Biochemist: The target is a HEAT repeat domain-containing protein from Chryseobacterium: MEYKNYNYKNKSEVIKMLENNQNVIEVIIGAINGIDDQKWLEEICIEYILDEDFGIARTAIYGIGDIARIYNNLMNKKIIQDRFNQVKNEKLKFVIQEVNEDLDIFLK

The starting nanobody, numbered sequentially along its chain, is: EVQLVESGGGLVQPGGSLTLSCAASGFTFSDYNMAWYRQAPGKKRELVAGVNPRGDPAYMDSVKGRFTISRDNAKNSVYLQMNSLRAEDTAVYYCAAIGSRTRPGPHYYWGQGTLVTVSS

Structural biologist: All the structures and binding effects here are computed predictions that await experimental testing.

Biochemist: The first mutant combines R54Q and D56T in the binder's CDR2, where R54 rests against target Y71 and D56 grazes target N72. Does it hold the target as well as before?

Structural biologist: No, it is predicted to hold less well, so the starting design remains the parent. The mutant cannot be placed reliably on the target, which leaves the cause open.

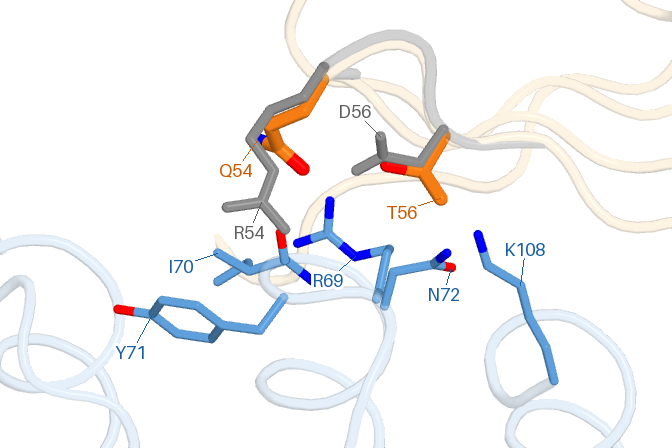
R54Q and D56T are overlaid on the parent's pose near target Y71 and N72, with old side chains gray, new ones orange and target residues blue. Dashes in these pictures mark polar contacts in a single prediction; the text goes by what most predictions agree on, which may be fewer bonds.

Biochemist: Next come N52Q and G99W. Binder N52 lies against target N72, and G99 in CDR3 skims target R69. Stronger or weaker?

Structural biologist: Weaker, by prediction, and neither change is kept. No dependable binding arrangement emerges. Both changes add bulk, so crowding is possible at either site.

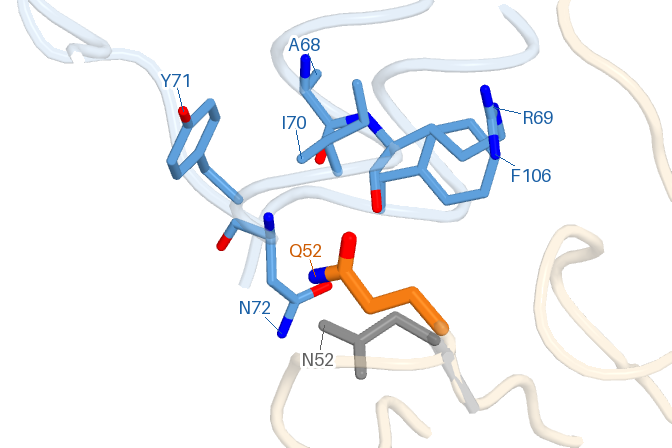
N52Q is overlaid on the parent's pose beside target I70, Y71 and N72.

Biochemist: Binder T102 touches target I29 and Y62 and hydrogen-bonds to target D66. Is T102L deleterious to binding?

Structural biologist: No, it is predicted to be highly advantageous, and this mutant becomes the parent. Leucine gives up the hydrogen bond but nestles among target I29, T59 and Y62, a largely nonpolar patch that probably suits it better than threonine. Elsewhere, binder N33 gains a hydrogen bond to target R69, and binder L47 leaves target I105.

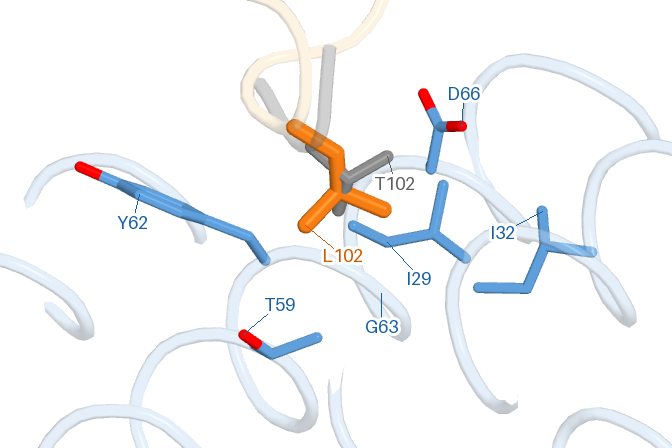
T102L is shown with target I29, T59, Y62 and D66.

Biochemist: Now L102I changes that leucine, alongside R103G and H107P. Binder R103 and H107 lean on and hydrogen-bond to target Y3 and D102, respectively. Briefly, what happens to binding?

Structural biologist: It is greatly impaired in the model, so the parent stays. The new contacts are uncertain. Glycine and proline cannot make those side-chain hydrogen bonds and might reshape CDR3, but no single change can be blamed.

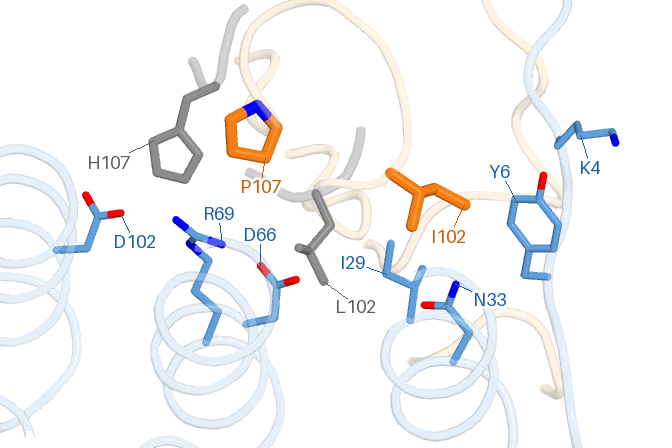
L102I and H107P appear with target I29, D66 and D102.

Biochemist: Consider D31G, R54H and L102F. Binder D31 hydrogen-bonds through its backbone to target R69, R54 meets target Y71, and L102 occupies its nonpolar patch. Does this mutant hold on as well?

Structural biologist: No, its predicted hold is far weaker, and it is dropped. G31 only brushes target R69, and H54 has no lasting contact. F102 keeps leucine's partners and adds target G63 and D66, while binder Y37 and Y108 also gain contacts. The ring may fit poorly, or the other losses may dominate.

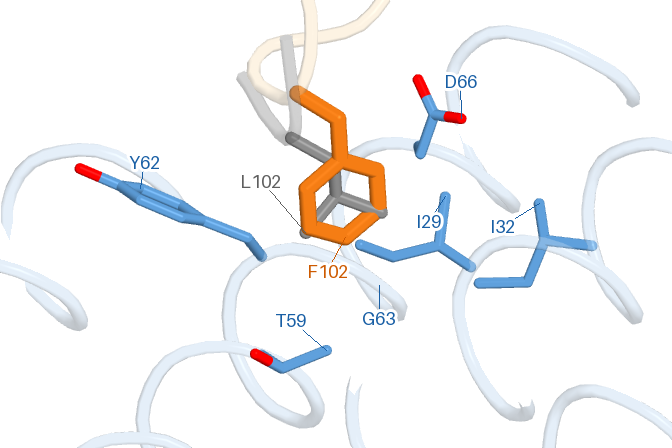
L102F is drawn among target I29, T59, Y62, G63 and D66.

Biochemist: R54K and S100K replace the arginine against target Y71 and a serine hydrogen-bonded to target D66. Is binding stronger or weaker?

Structural biologist: Much weaker, as computed, and the parent stands. There is no trustworthy pose to inspect. Lysine complements the charge of target D66, but may be too long for serine's place, and R54K could also contribute.

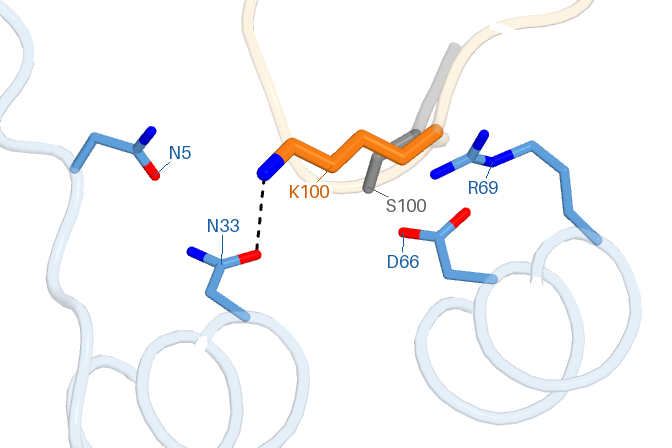
S100K is shown near target D66 and R69.

Biochemist: Binder R101 lies along target Y62 and forms salt bridges with target E98 and D102, while G99 and Y108 just reach target R69 and I105. Are G99T, R101L and Y108F together deleterious?

Structural biologist: Yes, severely so in the prediction, and none is retained. The complex is poorly defined. Leucine cannot pair with those acidic side chains, a plausible cost that cannot be separated from the other changes.

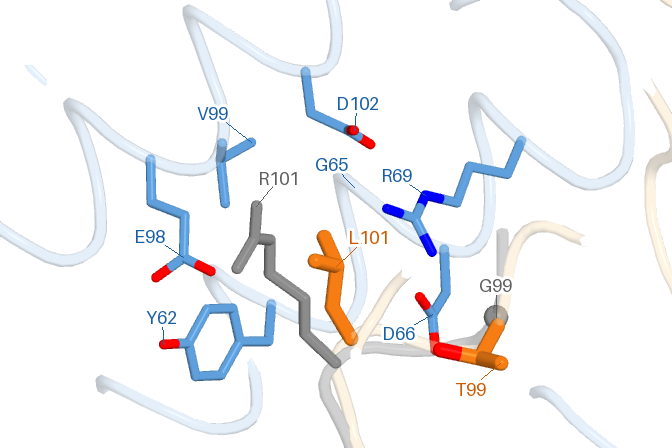
R101L and G99T appear with target Y62, R69, E98 and D102.

Biochemist: Binder D31 and N33 both hydrogen-bond to target R69, as S100 does to target D66. What do D31Y, N33I and S100Q do to binding?

Structural biologist: They are expected to impair it greatly, so the parent is unchanged. With no settled pose, I can only suggest that larger side chains disturb this polar network.

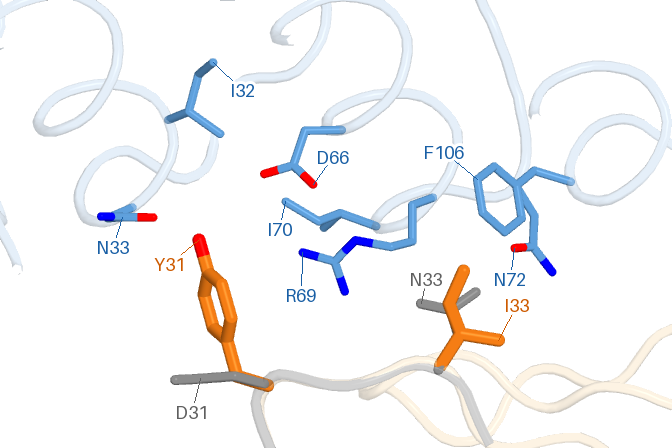
N33I and D31Y are overlaid on the parent's pose near target R69, I70 and F106.

Biochemist: R101H and L102F alter the salt-bridging arginine and the leucine on target I29, T59 and Y62. Is the target held as well as before?

Structural biologist: No, far less well in the model, and both are set aside. H101 hydrogen-bonds to target D102 but lacks the salt bridges, and F102 again extends to target G63 and D66. CDR2 also loses contact with target Y71 and N72, so the rings may shift how the binder sits.

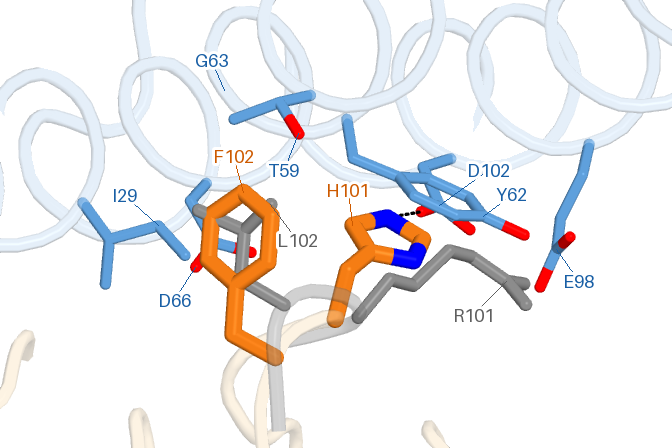
L102F and R101H are shown with target I29, Y62, E98 and D102.

Biochemist: Take R101Y, R103S and Y108R. In the parent, R101 pairs with target E98 and D102, R103 bonds to target Y3, and Y108 grazes target I105. Stronger or weaker?

Structural biologist: Predicted binding is much weaker, and the parent remains. Y101 makes broad contact, including target Y62 and V99, and R108 forms a salt bridge with target D102. Those gains apparently cannot offset losing the original salt bridges and the contacts with target Y3, Y71 and N72.

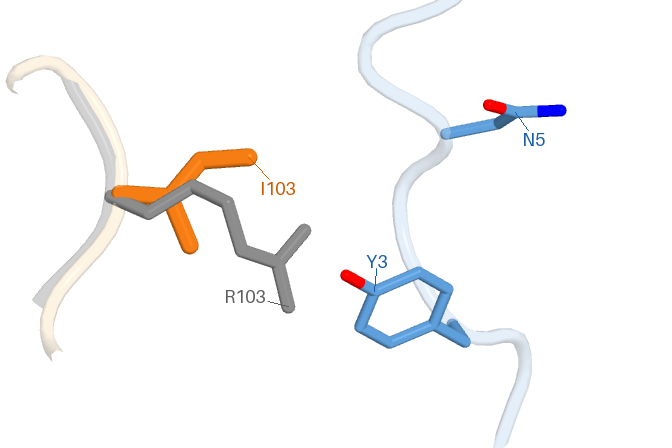
R103I is shown beside target Y3 and N5.

Biochemist: Binder R103 both rests on target Y3 and hydrogen-bonds to it. Is the single change R103I, which comes just ahead of that triple mutant in the series, deleterious to the same parent?

Structural biologist: Yes, the computed penalty is large, so arginine stays. Isoleucine finds no stable partner, and binder N52 leaves target N72, although the backbone of I98 gains a bond to target R69. Arginine's reach and polar tip probably matter for engaging target Y3, which would also fit the result with R103S, R101Y and Y108R.

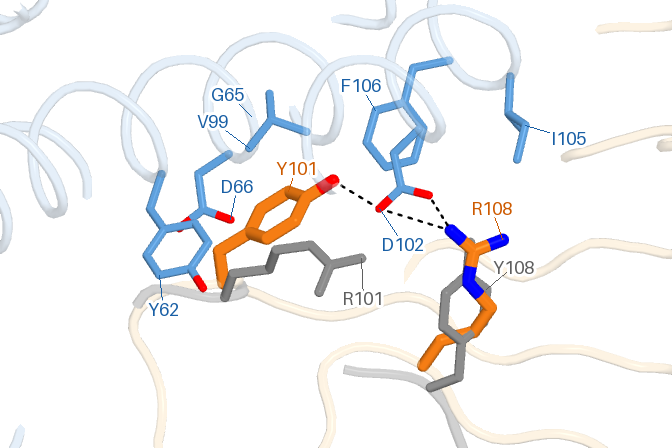
R101Y and Y108R appear with target Y62, V99, D102 and I105.

Biochemist: Binder I98 sits against target F106. In short, how does I98E affect binding?

Structural biologist: It sharply impairs predicted binding and is not kept. No reliable geometry emerges, but putting a carboxylate against a nonpolar ring would probably cost it water without supplying a good partner.

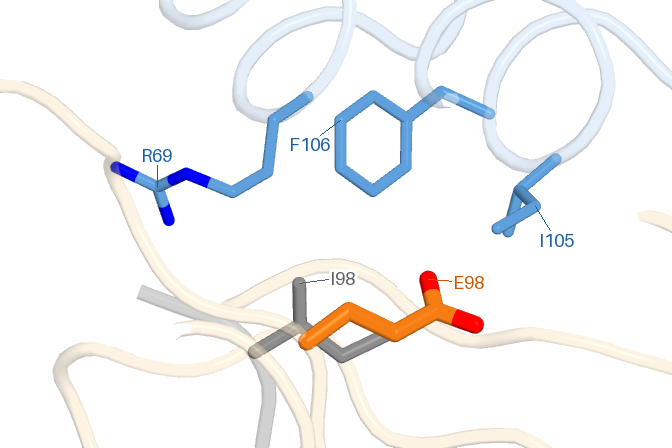
I98E is drawn with target R69, I105 and F106.

Biochemist: Binder D56 skims target N72, and A58 touches target K108. With D56G and A58I, does the nanobody hold on as well?

Structural biologist: Yes, and even better by prediction, so both changes join T102L in the parent. G56 still only skims target N72, while I58 reaches both N72 and K108 on the target. The larger side chain may fill spare room, though glycine's flexibility could also help.

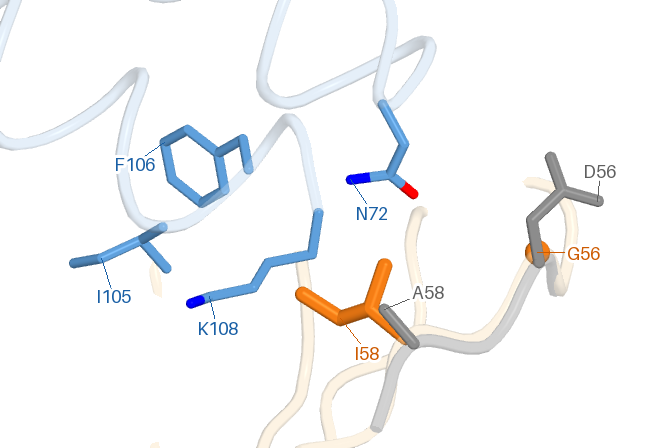
A58I and D56G are shown near target N72 and K108.

Biochemist: S100Y alone replaces the serine that hydrogen-bonds to target D66. Stronger or weaker?

Structural biologist: Far weaker in the model, so serine stays. Tyrosine lies against target D66, R69 and I70 but loses serine's hydrogen bond, and new backbone bonds from binder R101 and L102 to target D66 do not compensate. The site seems to favor a hydroxyl on a short side chain.

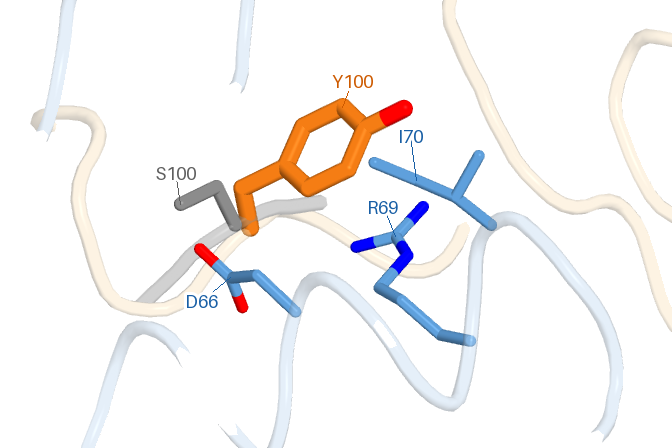
S100Y appears with target D66, R69 and I70.

Biochemist: Binder R54 now has a salt bridge to target D36 as well as touching target Y71. R101 still pairs with target E98 and D102, and L102 covers its patch. Are R54Y, R101S and L102V deleterious?

Structural biologist: Yes, they are predicted to be very damaging, and the parent is retained. Y54 rests on target I70 and S101 on target Y62, both without salt bridges, while V102 falls short of target T59. Binder R103 also approaches the like-charged target R69. Poorer charge pairing and packing probably combine.

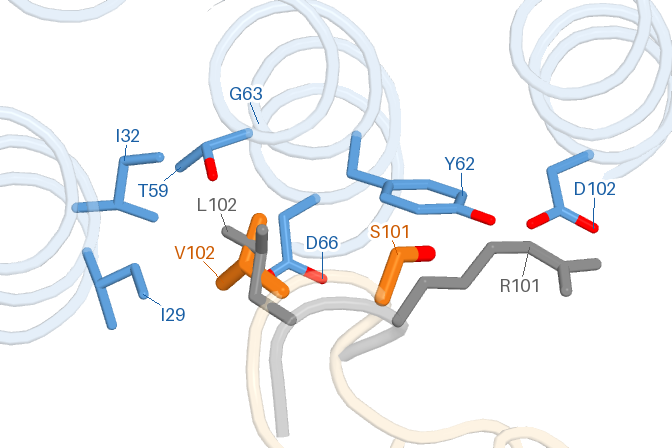
L102V and R101S are shown with target I29, T59, Y62 and D66.

Biochemist: Binder G99 makes only glancing contact with target R69. Briefly, G99K and binding?

Structural biologist: It impairs modelled binding, so glycine stays. Lysine's contact is just as marginal, so the contacts do not explain the loss.

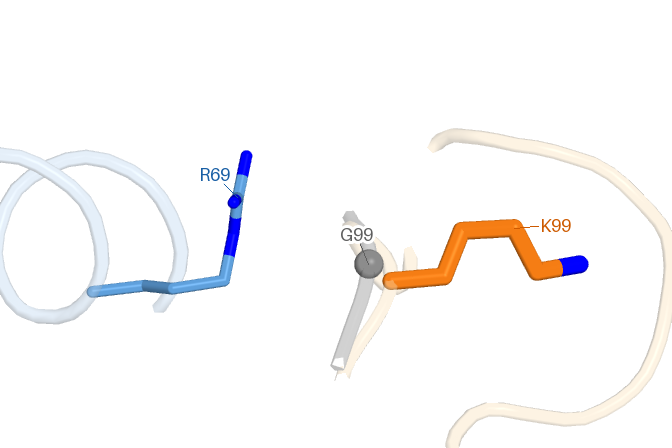
G99K is drawn beside target R69.

Biochemist: Next are N33Y, P53I and G56D. Binder N33 hydrogen-bonds to target R69, P53 grazes target R69 and I70, and G56 brushes target N72. Does the mutant hold as well as the parent?

Structural biologist: Yes, it is predicted to hold better, and it becomes the parent. Y33 trades the hydrogen bonds for packing against target R69 and F106, I53 settles on target I70, and the restored D56 makes a backbone hydrogen bond to target N72. Binder R54, I98 and H107 gain contacts too. Fuller nonpolar packing may be responsible, but no change is isolated.

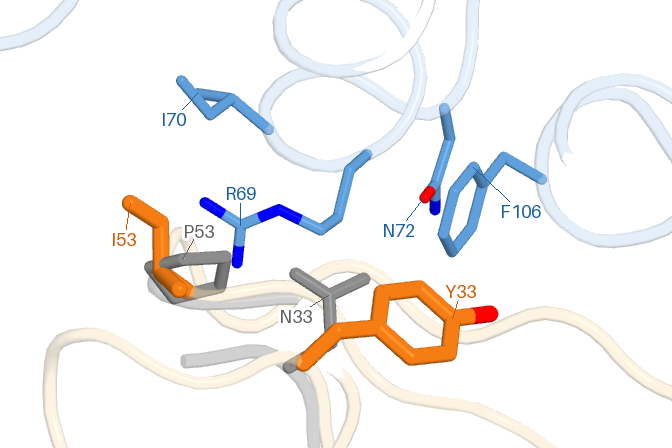
N33Y and P53I appear with target R69, I70 and F106.

Biochemist: Binder N52 now hydrogen-bonds to target N72 and the backbone of target I70, while G99 still skims target R69. Do N52L and G99A make binding stronger or weaker?

Structural biologist: Much weaker, as computed, and neither carries forward. L52 touches target N72 without those bonds, and A99 hardly engages target R69. Despite new bonds from binder R54 and Y108, losing the amide may be costly, as may restricting the glycine's backbone.

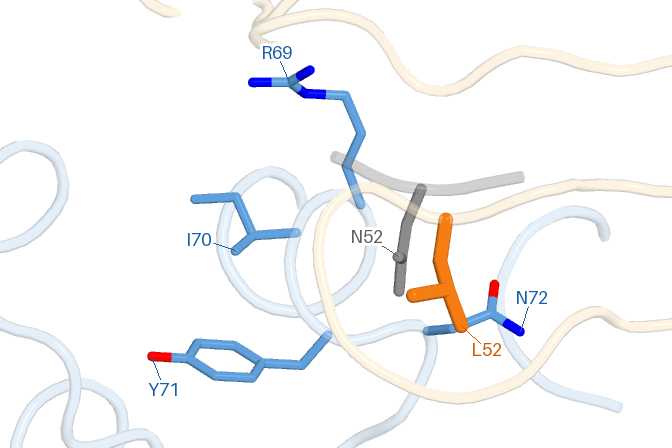
N52L is shown with target I70, Y71 and N72.

Biochemist: Binder S100 retains its hydrogen bond to target D66. Is S100L deleterious?

Structural biologist: Yes, the predicted loss is large, and the parent stands. Leucine touches target D66 and R69 but has no hydroxyl to offer. Neighboring backbone groups gain bonds, while binder D31 and I98 lose theirs to target R69, and I98 leaves target F106. As with tyrosine, bulk seems a poor substitute for serine's bond.

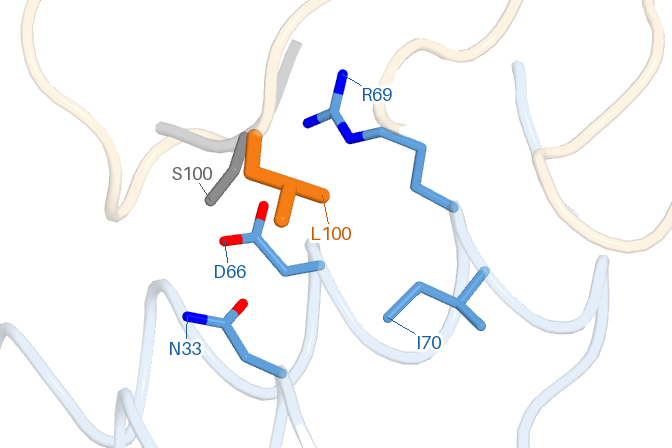
S100L appears with target D66, R69 and I70.

Biochemist: Which design ranks best overall?

Structural biologist: The one carrying N33Y, P53I, A58I and T102L, which is predicted to bind far better than the start: EVQLVESGGGLVQPGGSLTLSCAASGFTFSDYYMAWYRQAPGKKRELVAGVNIRGDPIYMDSVKGRFTISRDNAKNSVYLQMNSLRAEDTAVYYCAAIGSRLRPGPHYYWGQGTLVTVSS

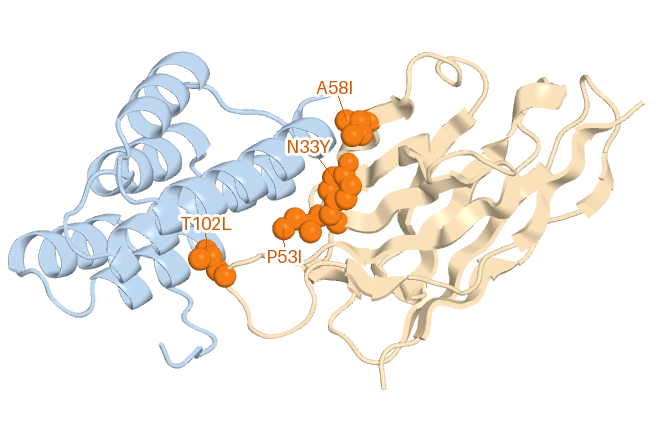
The whole complex shows the target in pale blue and the binder in pale orange, with side chains that differ from the start as orange spheres.

Biochemist: So what does this target want from a binder?

Structural biologist: In CDR3, the predictions favor leucine at binder position 102 against target I29, T59 and Y62, the clearest single gain. Around it they favor a small hydrogen-bonding S100 for target D66, a long R103 for target Y3 and a nonpolar I98 for target F106, each supported by single changes.

Evidence from combined changes is less direct. It favors a positive R101 for target E98 and D102, a polar N52 for target I70 and N72, and packing from Y33, I53 and I58 against target R69, F106, I70 and K108. Binder R54 adds a salt bridge to target D36.

On the binder, the predictions argue against negative charge at 98, replacing glycine at 99, bulk at 100 and giving up the interface arginines. Extra contact tends not to help when it comes at the expense of salt bridges or the serine's hydrogen bond.